The target is an HTH HARE-type domain-containing protein from Iamiaceae.

Target sequence: MSFTDTIRRLEEALDERRLELAEAAAAFRAAELELASVRAVAAGAGPGTLTRMSRTDAILAVLRRAGTTMSPSEITSALHAAGRSDGYPSVTATLSYLLKASVVQRPARGRYLAV

Starting minibinder sequence: GSDEESSDSLEAKFDPPFEQIDAAFERGDDRAAIALLREAVRRFLRLVADHGGDSAATRDIKISLLFIMDELRDDDVDDDEADQLFRLRRRLLS

Modelled complex:
């Protein structure tokens, strides 16, 4: 077996490990989303329950209820309409985290959607 | 002073025209979005000078401004716009 063949096999093994890591990370993020969804339901039965949620859970609830993409300003307005006082910076800082965690997608420029 | 001064109160004082930034961003007017972002950075630095930079509110504002800068940079801005964003990022992080 040549050194070239050995390198190729190691590169393929490394790629497999990278795919496994990506799958595990996706599964963890999916579990986080499921937990947040259940917590949102447990916190209340209707729209007035957004005030009792964490900011993360409230943003996810707004996005899921919308069923479509929203801008950060639209999300902030929806939170205020539900009786919350979260500011645009707090919303966007949370969106940044949720995007990194793959719990929220950005399908278009300035538009966000719950996964 | 009150130790219970909430991050929401500081965020309420930080009121740049975010709706205008979102609108410029959605219509692809990167030059307008950058100009509005520059004003937002200026107001943030004034807020830090007035109230200090060690609160959850100032951290969230900084993250928000960095997030917007990263969103604009991903929008295929020209070299001049990219240079303006780079300088704004340096001001924010200095």
């Amino acid at each position: 077996m040549s050194f070239t063949d050995t390198i190729r096999r190691l590169e393929e093994a490394l790629d497999e490990r990278r795919l496994e890591l990506a799958e595990a990370a996706a599964a963890f993020r999916a579990a986080e989303l499921e937990l947040a969804s259940v917590r949102a339901v447990a916190a209340g039965a209707g729209p007035g329950t957004l005030t009792r949620m964490s900011r993360t859970d409230a943003i996810l609830a707004v996005l899921r209820r919308a069923g479509t993409t929203m801008s950060p300003s639209e999300i902030t307005s929806a939170l205020h309409a539900a009786g919350r006082s979260d500011g645009y910076p707090s919303v966007t800082a949370t969106l940044s985290y949720l995007l990194k965690a793959s719990v929220v997608q950005r399908p278009a420029r300035g538009r966000y959607l719950a996964v | 002073g009150s130790d219970e001064e909430s991050s929401d109160s500081l965020e309420a004082k930080f009121d740049p025209p975010f709706e205008q930034i979102d609108a410029a961003f959605e219509r692809g007017d990167d030059r307008a979005a950058i100009a509005l972002l520059r004003e937002a950075v200026r107001r943030f630095l004034r807020l830090v000078a007035d109230h200090g930079g060690d609160s959850a509110a100032t951290r969230d504002i900084k993250i928000s401004l960095l997030f917007i800068m990263d969103e604009l940079r991903d929008d295929d801005v020209d070299d001049d716009e990219a240079d303006q964003l780079f300088r704004l990022r340096r001001r924010l992080l200095s």

All structures and binding effects described here are computational predictions, and none has been measured.

## Design 1: Phe18Tyr + Glu71Ile

Phe18Tyr + Glu71Ile on the binder lowers predicted binding relative to the starting sequence. In helix 1, tyrosine rests against the target's Tyr88 and Pro89 just as phenylalanine does. In helix 3, Glu71 has a salt bridge to target Arg106 and a hydrogen bond to Tyr112; isoleucine can make neither and lies against Arg109 instead. That loss is the likelier cause, though the changes are not separated here.

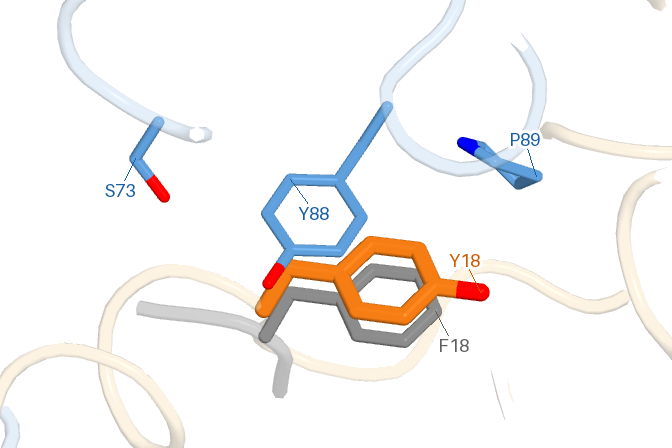
Phe18Tyr beside target Ser73, Tyr88 and Pro89, with the old side chain gray, the new one orange and target residues blue. Only one of the repeated predictions is pictured each time, with dashes for its possible hydrogen bonds; the text goes by what most predictions agree on, which may be fewer bonds.

## Design 2: Phe67Ser

With Phe67Ser introduced, predicted affinity falls. The binder's Phe67, in helix 3, covers the target's Ser96, Leu99 and Tyr112, whereas serine only grazes Tyr112. A small polar side chain presumably leaves this largely hydrophobic patch uncovered. The starting sequence remains the parent.

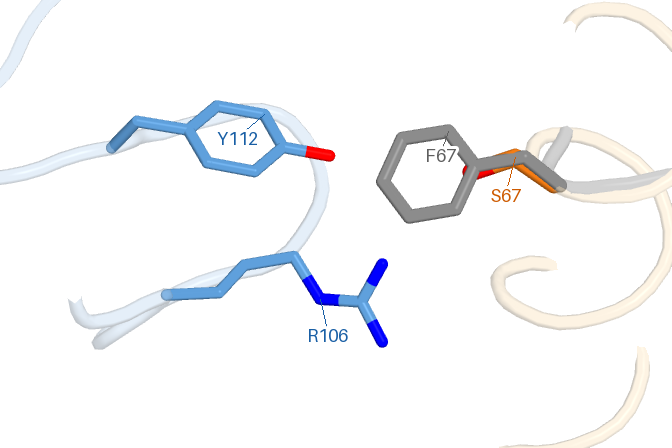
Phe67Ser with target Arg106 and Tyr112.

## Design 3: Glu11Lys + Leu72Ile

The prediction for Glu11Lys + Leu72Ile is a steep decline from the parent sequence. Glu11, in binder helix 1, hydrogen-bonds to the target's Ser90 side chain and the backbone of Gly87 and Ser90. Lysine cannot accept hydrogen bonds and hardly reaches this surface, and the binder shifts on the target. Leu72 has only a marginal contact with target Arg109 to lose, so I suspect the charge reversal matters more.

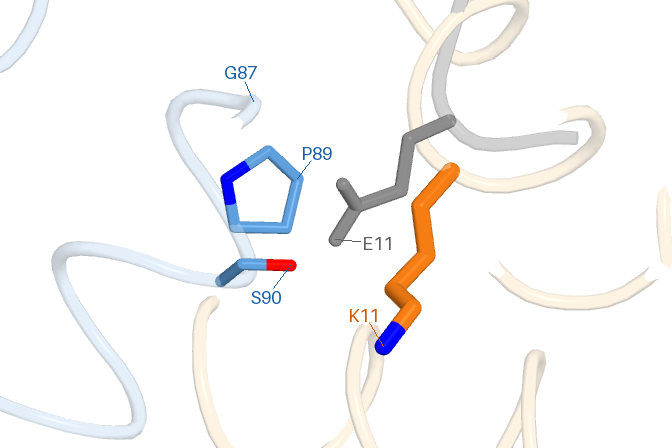
Glu11Lys with target Gly87, Pro89 and Ser90.

## Design 4: Asp60Ala

The Asp60Ala variant is predicted to bind the target better. Asp60, in binder helix 3, hydrogen-bonds to target Ser90 and lies against Ala93, while alanine only brushes these residues and Pro89. The contacts alone do not explain the gain. Perhaps partly burying a carboxylate costs more than its hydrogen bond repays, and alanine also suits a helix better. This becomes the parent sequence.

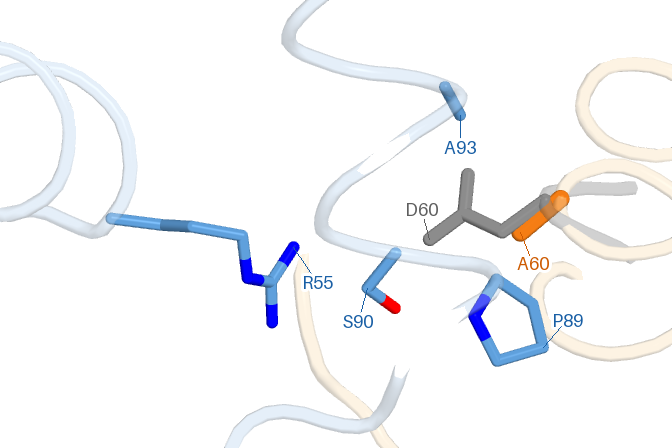
Asp60Ala with target Arg55, Pro89, Ser90 and Ala93.

## Design 5: Ser7Val + Asp22His + Phe25Asp + Ser64Leu

Ser7Val + Asp22His + Phe25Asp + Ser64Leu sends predicted binding sharply down. No reliable bound arrangement emerges, so I can only describe what is replaced. The binder's Asp22 hydrogen-bonds to target Ser73 and Tyr88, Phe25 lies against Arg109 and Gly110, and Ser64 sits against Pro89 and hydrogen-bonds to Thr92. Ser7 is outside the interface. Disrupted hydrogen bonds, lost nonpolar contact and crowding by leucine could each contribute.

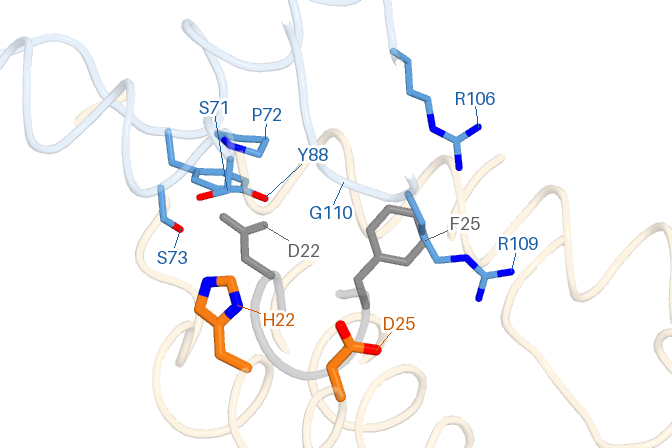
Asp22His and Phe25Asp laid onto the earlier pose, near target Ser73, Tyr88, Arg109 and Gly110.

## Design 6: Glu71Asn

With Glu71Asn alone, modelled affinity drops. Asparagine keeps the contact with target Arg106 and the hydrogen bond to Tyr112 but, being neutral, gives up the salt bridge. That is the apparent cost in this background, and the parent keeps Glu71.

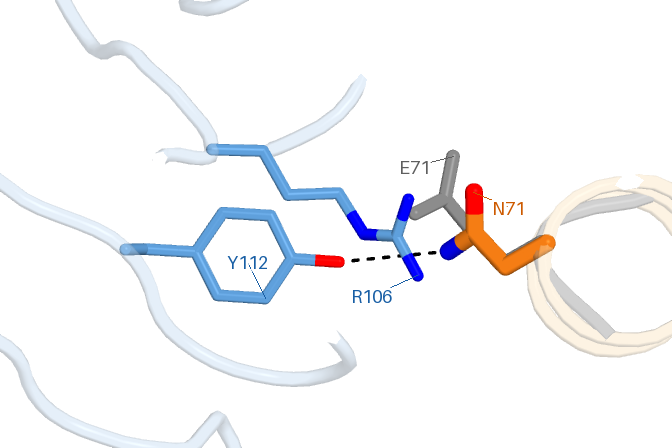
Glu71Asn with target Arg106 and Tyr112.

## Design 7: Glu11His + Phe67Leu

For Glu11His + Phe67Leu, the prediction is a large decline from the parent sequence. The complex is too uncertain to read new contacts from. In the parent, Glu11 hydrogen-bonds to target Ser90, and Phe67 spans the target's Thr92, Ser96, Leu99 and Tyr112. Histidine lacks the carboxylate and leucine the broad flat ring, so either or both could be responsible.

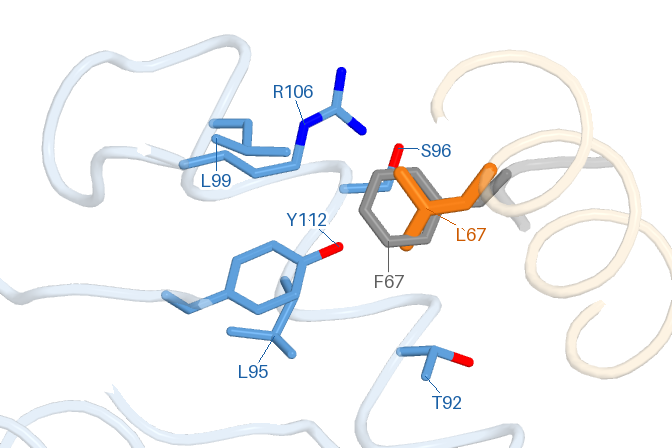
Phe67Leu with target Thr92, Leu95, Ser96, Leu99, Arg106 and Tyr112.

## Design 8: Glu5Met + Asp15Thr + Asp22Glu + Ser64Ala

Glu5Met + Asp15Thr + Asp22Glu + Ser64Ala is expected to leave the binder better able to bind. In helix 1, the longer Glu22 keeps aspartate's hydrogen bonds to target Ser73 and Tyr88 and also reaches target Ser71. Thr15 and the unchanged Glu19 now lean against Tyr88, although the binder's Phe14 loses touch with target Pro89.

In helix 3, Ala64 trades serine's hydrogen bond to target Thr92 for nonpolar contact and stays against Pro89. Position 5 remains clear of the target. A closer fit around Tyr88 is a plausible explanation, but no single change can take the credit. All four pass into the new parent sequence.

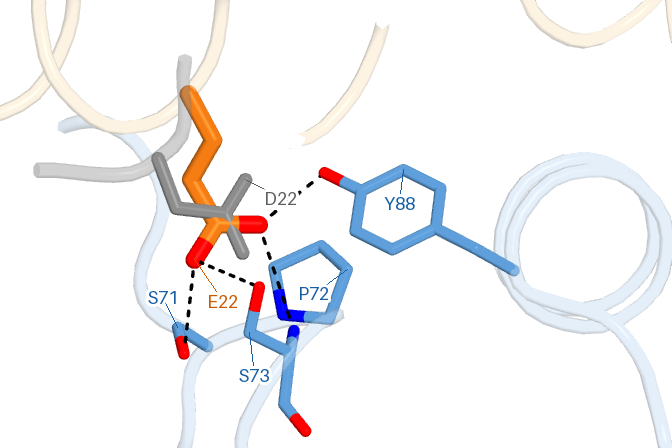
Asp22Glu with target Ser71, Pro72, Ser73 and Tyr88.

## Design 9: Glu71Trp

Glu71Trp on the binder takes predicted binding far below that of the parent sequence. The indole lies against target Arg106, Gly110 and Tyr112, but both the salt bridge and the hydrogen bond go. The binder's Glu19 and Phe25 also lose contacts, with target Tyr88 and Gly110 respectively. I infer that this polar site accommodates a bulky ring poorly.

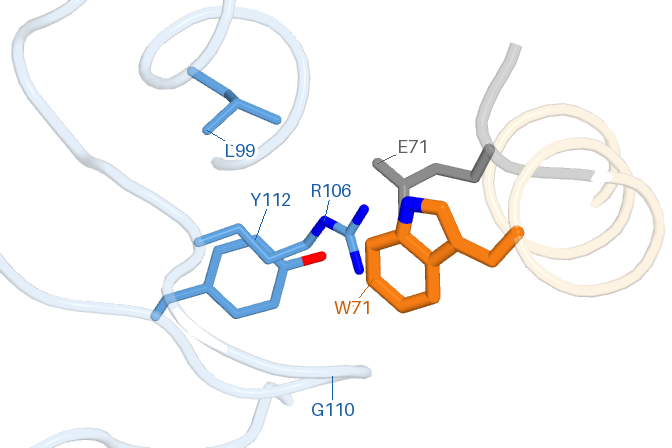
Glu71Trp with target Leu99, Arg106, Gly110 and Tyr112.

## Design 10: Asp50Glu

With Asp50Glu introduced, computed affinity holds about steady. Neither side chain at this helix 2 position engages the target, and the binder's charge is unchanged. The parent keeps Asp50.

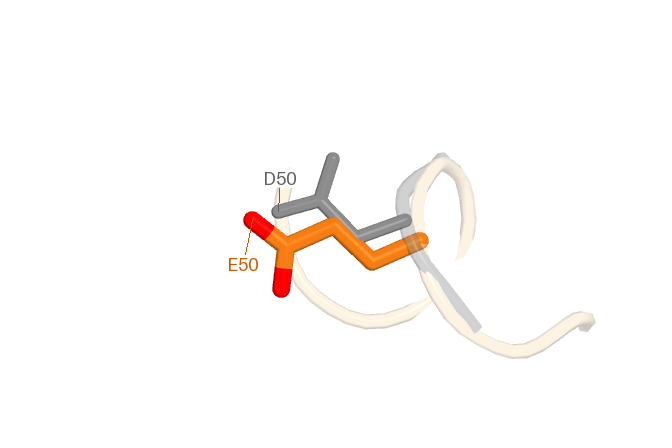
Asp50Glu, with no target residue near enough to draw.

## Design 11: Glu4Asn + Glu71Asn

Glu4Asn + Glu71Asn gives a severe predicted decline from the parent sequence. There is no dependable model of the complex. Glu4, in the binder's N-terminal loop, has no lasting contact with the target, while replacing Glu71 again removes the charge that pairs with target Arg106. The known contacts do not explain why the drop is so large.

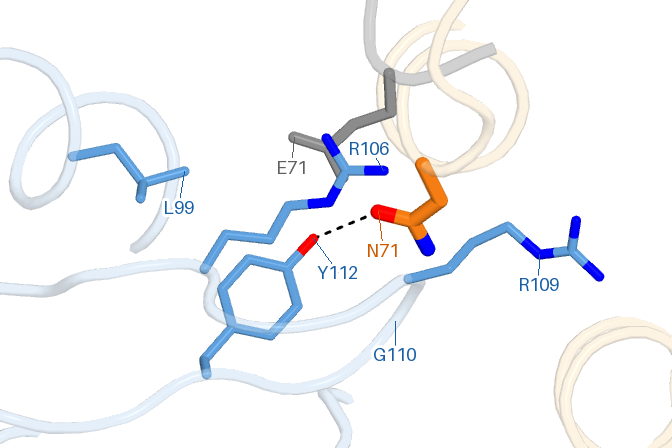
Glu71Asn with target Leu99, Arg106, Arg109, Gly110 and Tyr112.

## Design 12: Glu19Leu + Arg42Glu

The Glu19Leu + Arg42Glu variant is predicted to be better at binding the target. Position 19, in binder helix 1, lies against target Tyr88 before and after, and leucine is probably a better neighbour for an aromatic ring than a carboxylate is. Position 42, in helix 2, stays off the interface, though its added negative charge might help at long range against an arginine-rich target. Their shares are unresolved, and both enter the parent sequence.

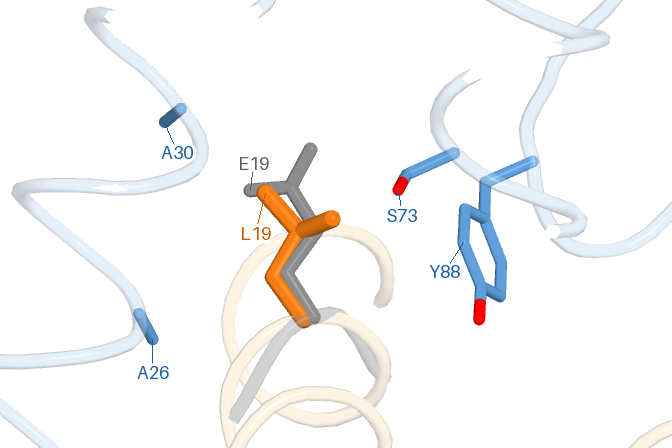
Glu19Leu with target Ala26, Ala30, Ser73 and Tyr88.

## Design 13: Phe25Ile + Glu71Asn

Phe25Ile + Glu71Asn on the binder raises predicted binding. Ile25, in helix 1, stays against target Arg109 but loses the backbone hydrogen bond that Phe25 makes to it. Asn71 again keeps the bond to target Tyr112 without the Arg106 salt bridge, and the binder's Phe67 now also reaches target Leu95.

Glu71Asn is unfavorable in its earlier settings, so its effect may depend on its neighbours, or Ile25 may outweigh its cost. The smaller residues might let helix 3 settle more closely, but Phe25Ile is never tried alone. The pair is carried forward.

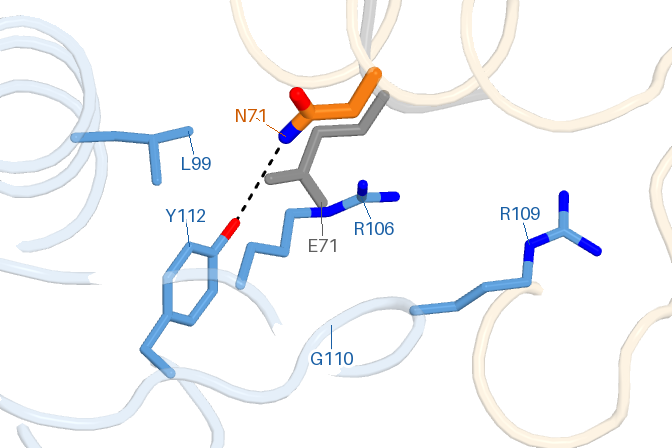
Glu71Asn with target Leu99, Arg106, Arg109, Gly110 and Tyr112.

## Design 14: Gly28Asp + Phe67Ser

With Gly28Asp + Phe67Ser introduced, predicted affinity falls. Asp28, in a binder loop, turns glycine's glancing contact with target Arg109 into a salt bridge. Ser67, however, gives up the ring's broad contact with target Thr92, Leu95, Ser96, Leu99 and Tyr112, and Asn71 loses its bond to Tyr112. As in design 2, the missing ring probably dominates. The parent is unchanged.

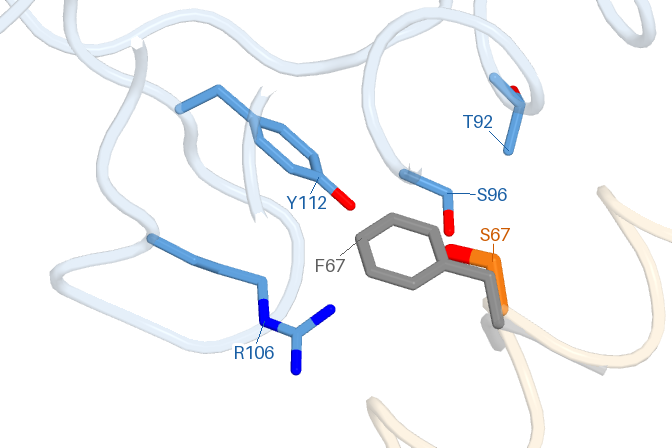
Phe67Ser with target Thr92, Ser96, Arg106 and Tyr112.

## Design 15: Glu26Asp + Phe67Ser + Asn71Gln + Asp75Gly

The prediction for Glu26Asp + Phe67Ser + Asn71Gln + Asp75Gly is a decline from the parent sequence. Asp26 gains a salt bridge to target Arg29, and Gln71 keeps the Tyr112 hydrogen bond while adding one to the target's Gly110 backbone. But Ser67 again vacates the hydrophobic patch, and glycine at loop position 75 forfeits salt bridges to target Arg106 and Arg109. The gains seem too small to cover these losses, and none of the changes is kept.

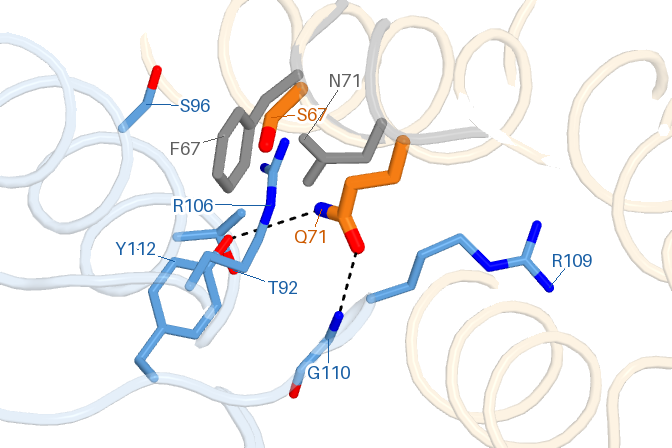
Phe67Ser and Asn71Gln with target Thr92, Ser96, Arg106, Arg109, Gly110 and Tyr112.

## Design 16: Glu26Asp + Gln84Glu

The Glu26Asp + Gln84Glu variant is expected to bind about as well as the parent sequence. At the end of binder helix 1, Asp26 exchanges faint contacts with target Ser71 and Arg111 for the salt bridge to Arg29. Position 84, in helix 4, stays away from the target. An ion pair at the rim may be worth little because water competes for both charges. Neither change is kept.

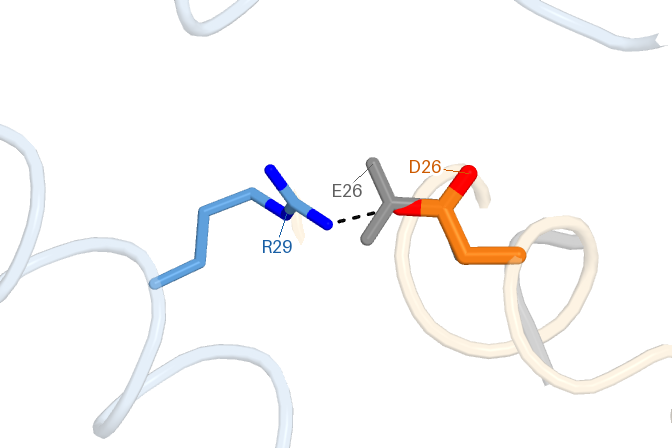
Glu26Asp with target Arg29.

## Design 17: Asp8Ala

Asp8Ala on the binder leaves predicted binding essentially flat. This helix 1 aspartate hydrogen-bonds to target Ser85 in the starting model, but that contact is already gone in the parent, and alanine adds none. The change is not kept.

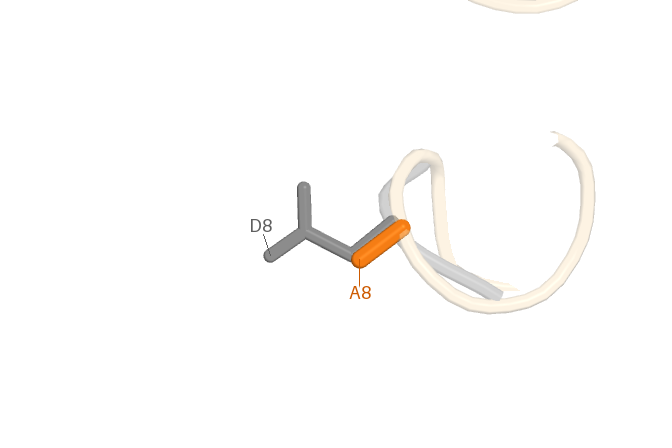
Asp8Ala, with no target residue near enough to draw.

## The resulting binder

The best sequence is design 13, predicted to bind far better than the start and with a confidently modelled interface. It carries Glu5Met + Asp15Thr + Glu19Leu + Asp22Glu + Phe25Ile + Arg42Glu + Asp60Ala + Ser64Ala + Glu71Asn.

Final sequence: GSDEMSSDSLEAKFTPPFLQIEAAIERGDDRAAIALLREAVERFLRLVADHGGDSAATRAIKIALLFIMDNLRDDDVDDDEADQLFRLRRRLLS

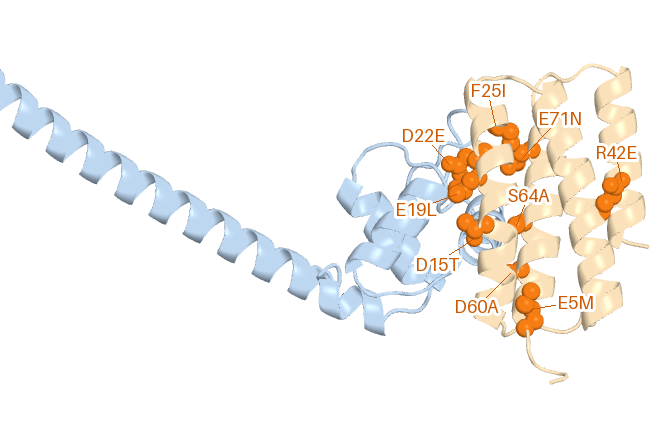
The whole final complex, with the target pale blue, the binder pale orange and side chains that differ from the start as orange spheres.

## What this target wants

The predictions favor nonpolar cover for the target's Tyr88 and Pro89, supplied by the binder's Thr15, Phe18, Leu19 and Ile61. They favor small residues at binder positions 60 and 64, where helix 3 passes target Pro89, Ser90 and Thr92, although only Ala60 is tested alone. Position 67 appears to need its aromatic ring over target Leu95, Leu99 and Tyr112, since every design that replaces it fares worse.

Around this core, the models favor glutamate at binder position 11 for target Ser90, and at 22 for target Ser71, Ser73 and Tyr88. Position 71 suits a modest polar side chain that hydrogen-bonds to Tyr112: glutamate or, in the final background with Ile25, asparagine. Target Arg109 is met by the binder's Ile25, Asp30 and Asp75, the last also pairing with Arg106.

The predictions argue against lysine or histidine at binder position 11, aspartate at 60, shrinking Phe67, and hydrophobic bulk at 71, though the changes at 11 are seen only in combination. Extra salt bridges at the rim bring no evident predicted gain, and do not make up for uncovering the hydrophobic patch.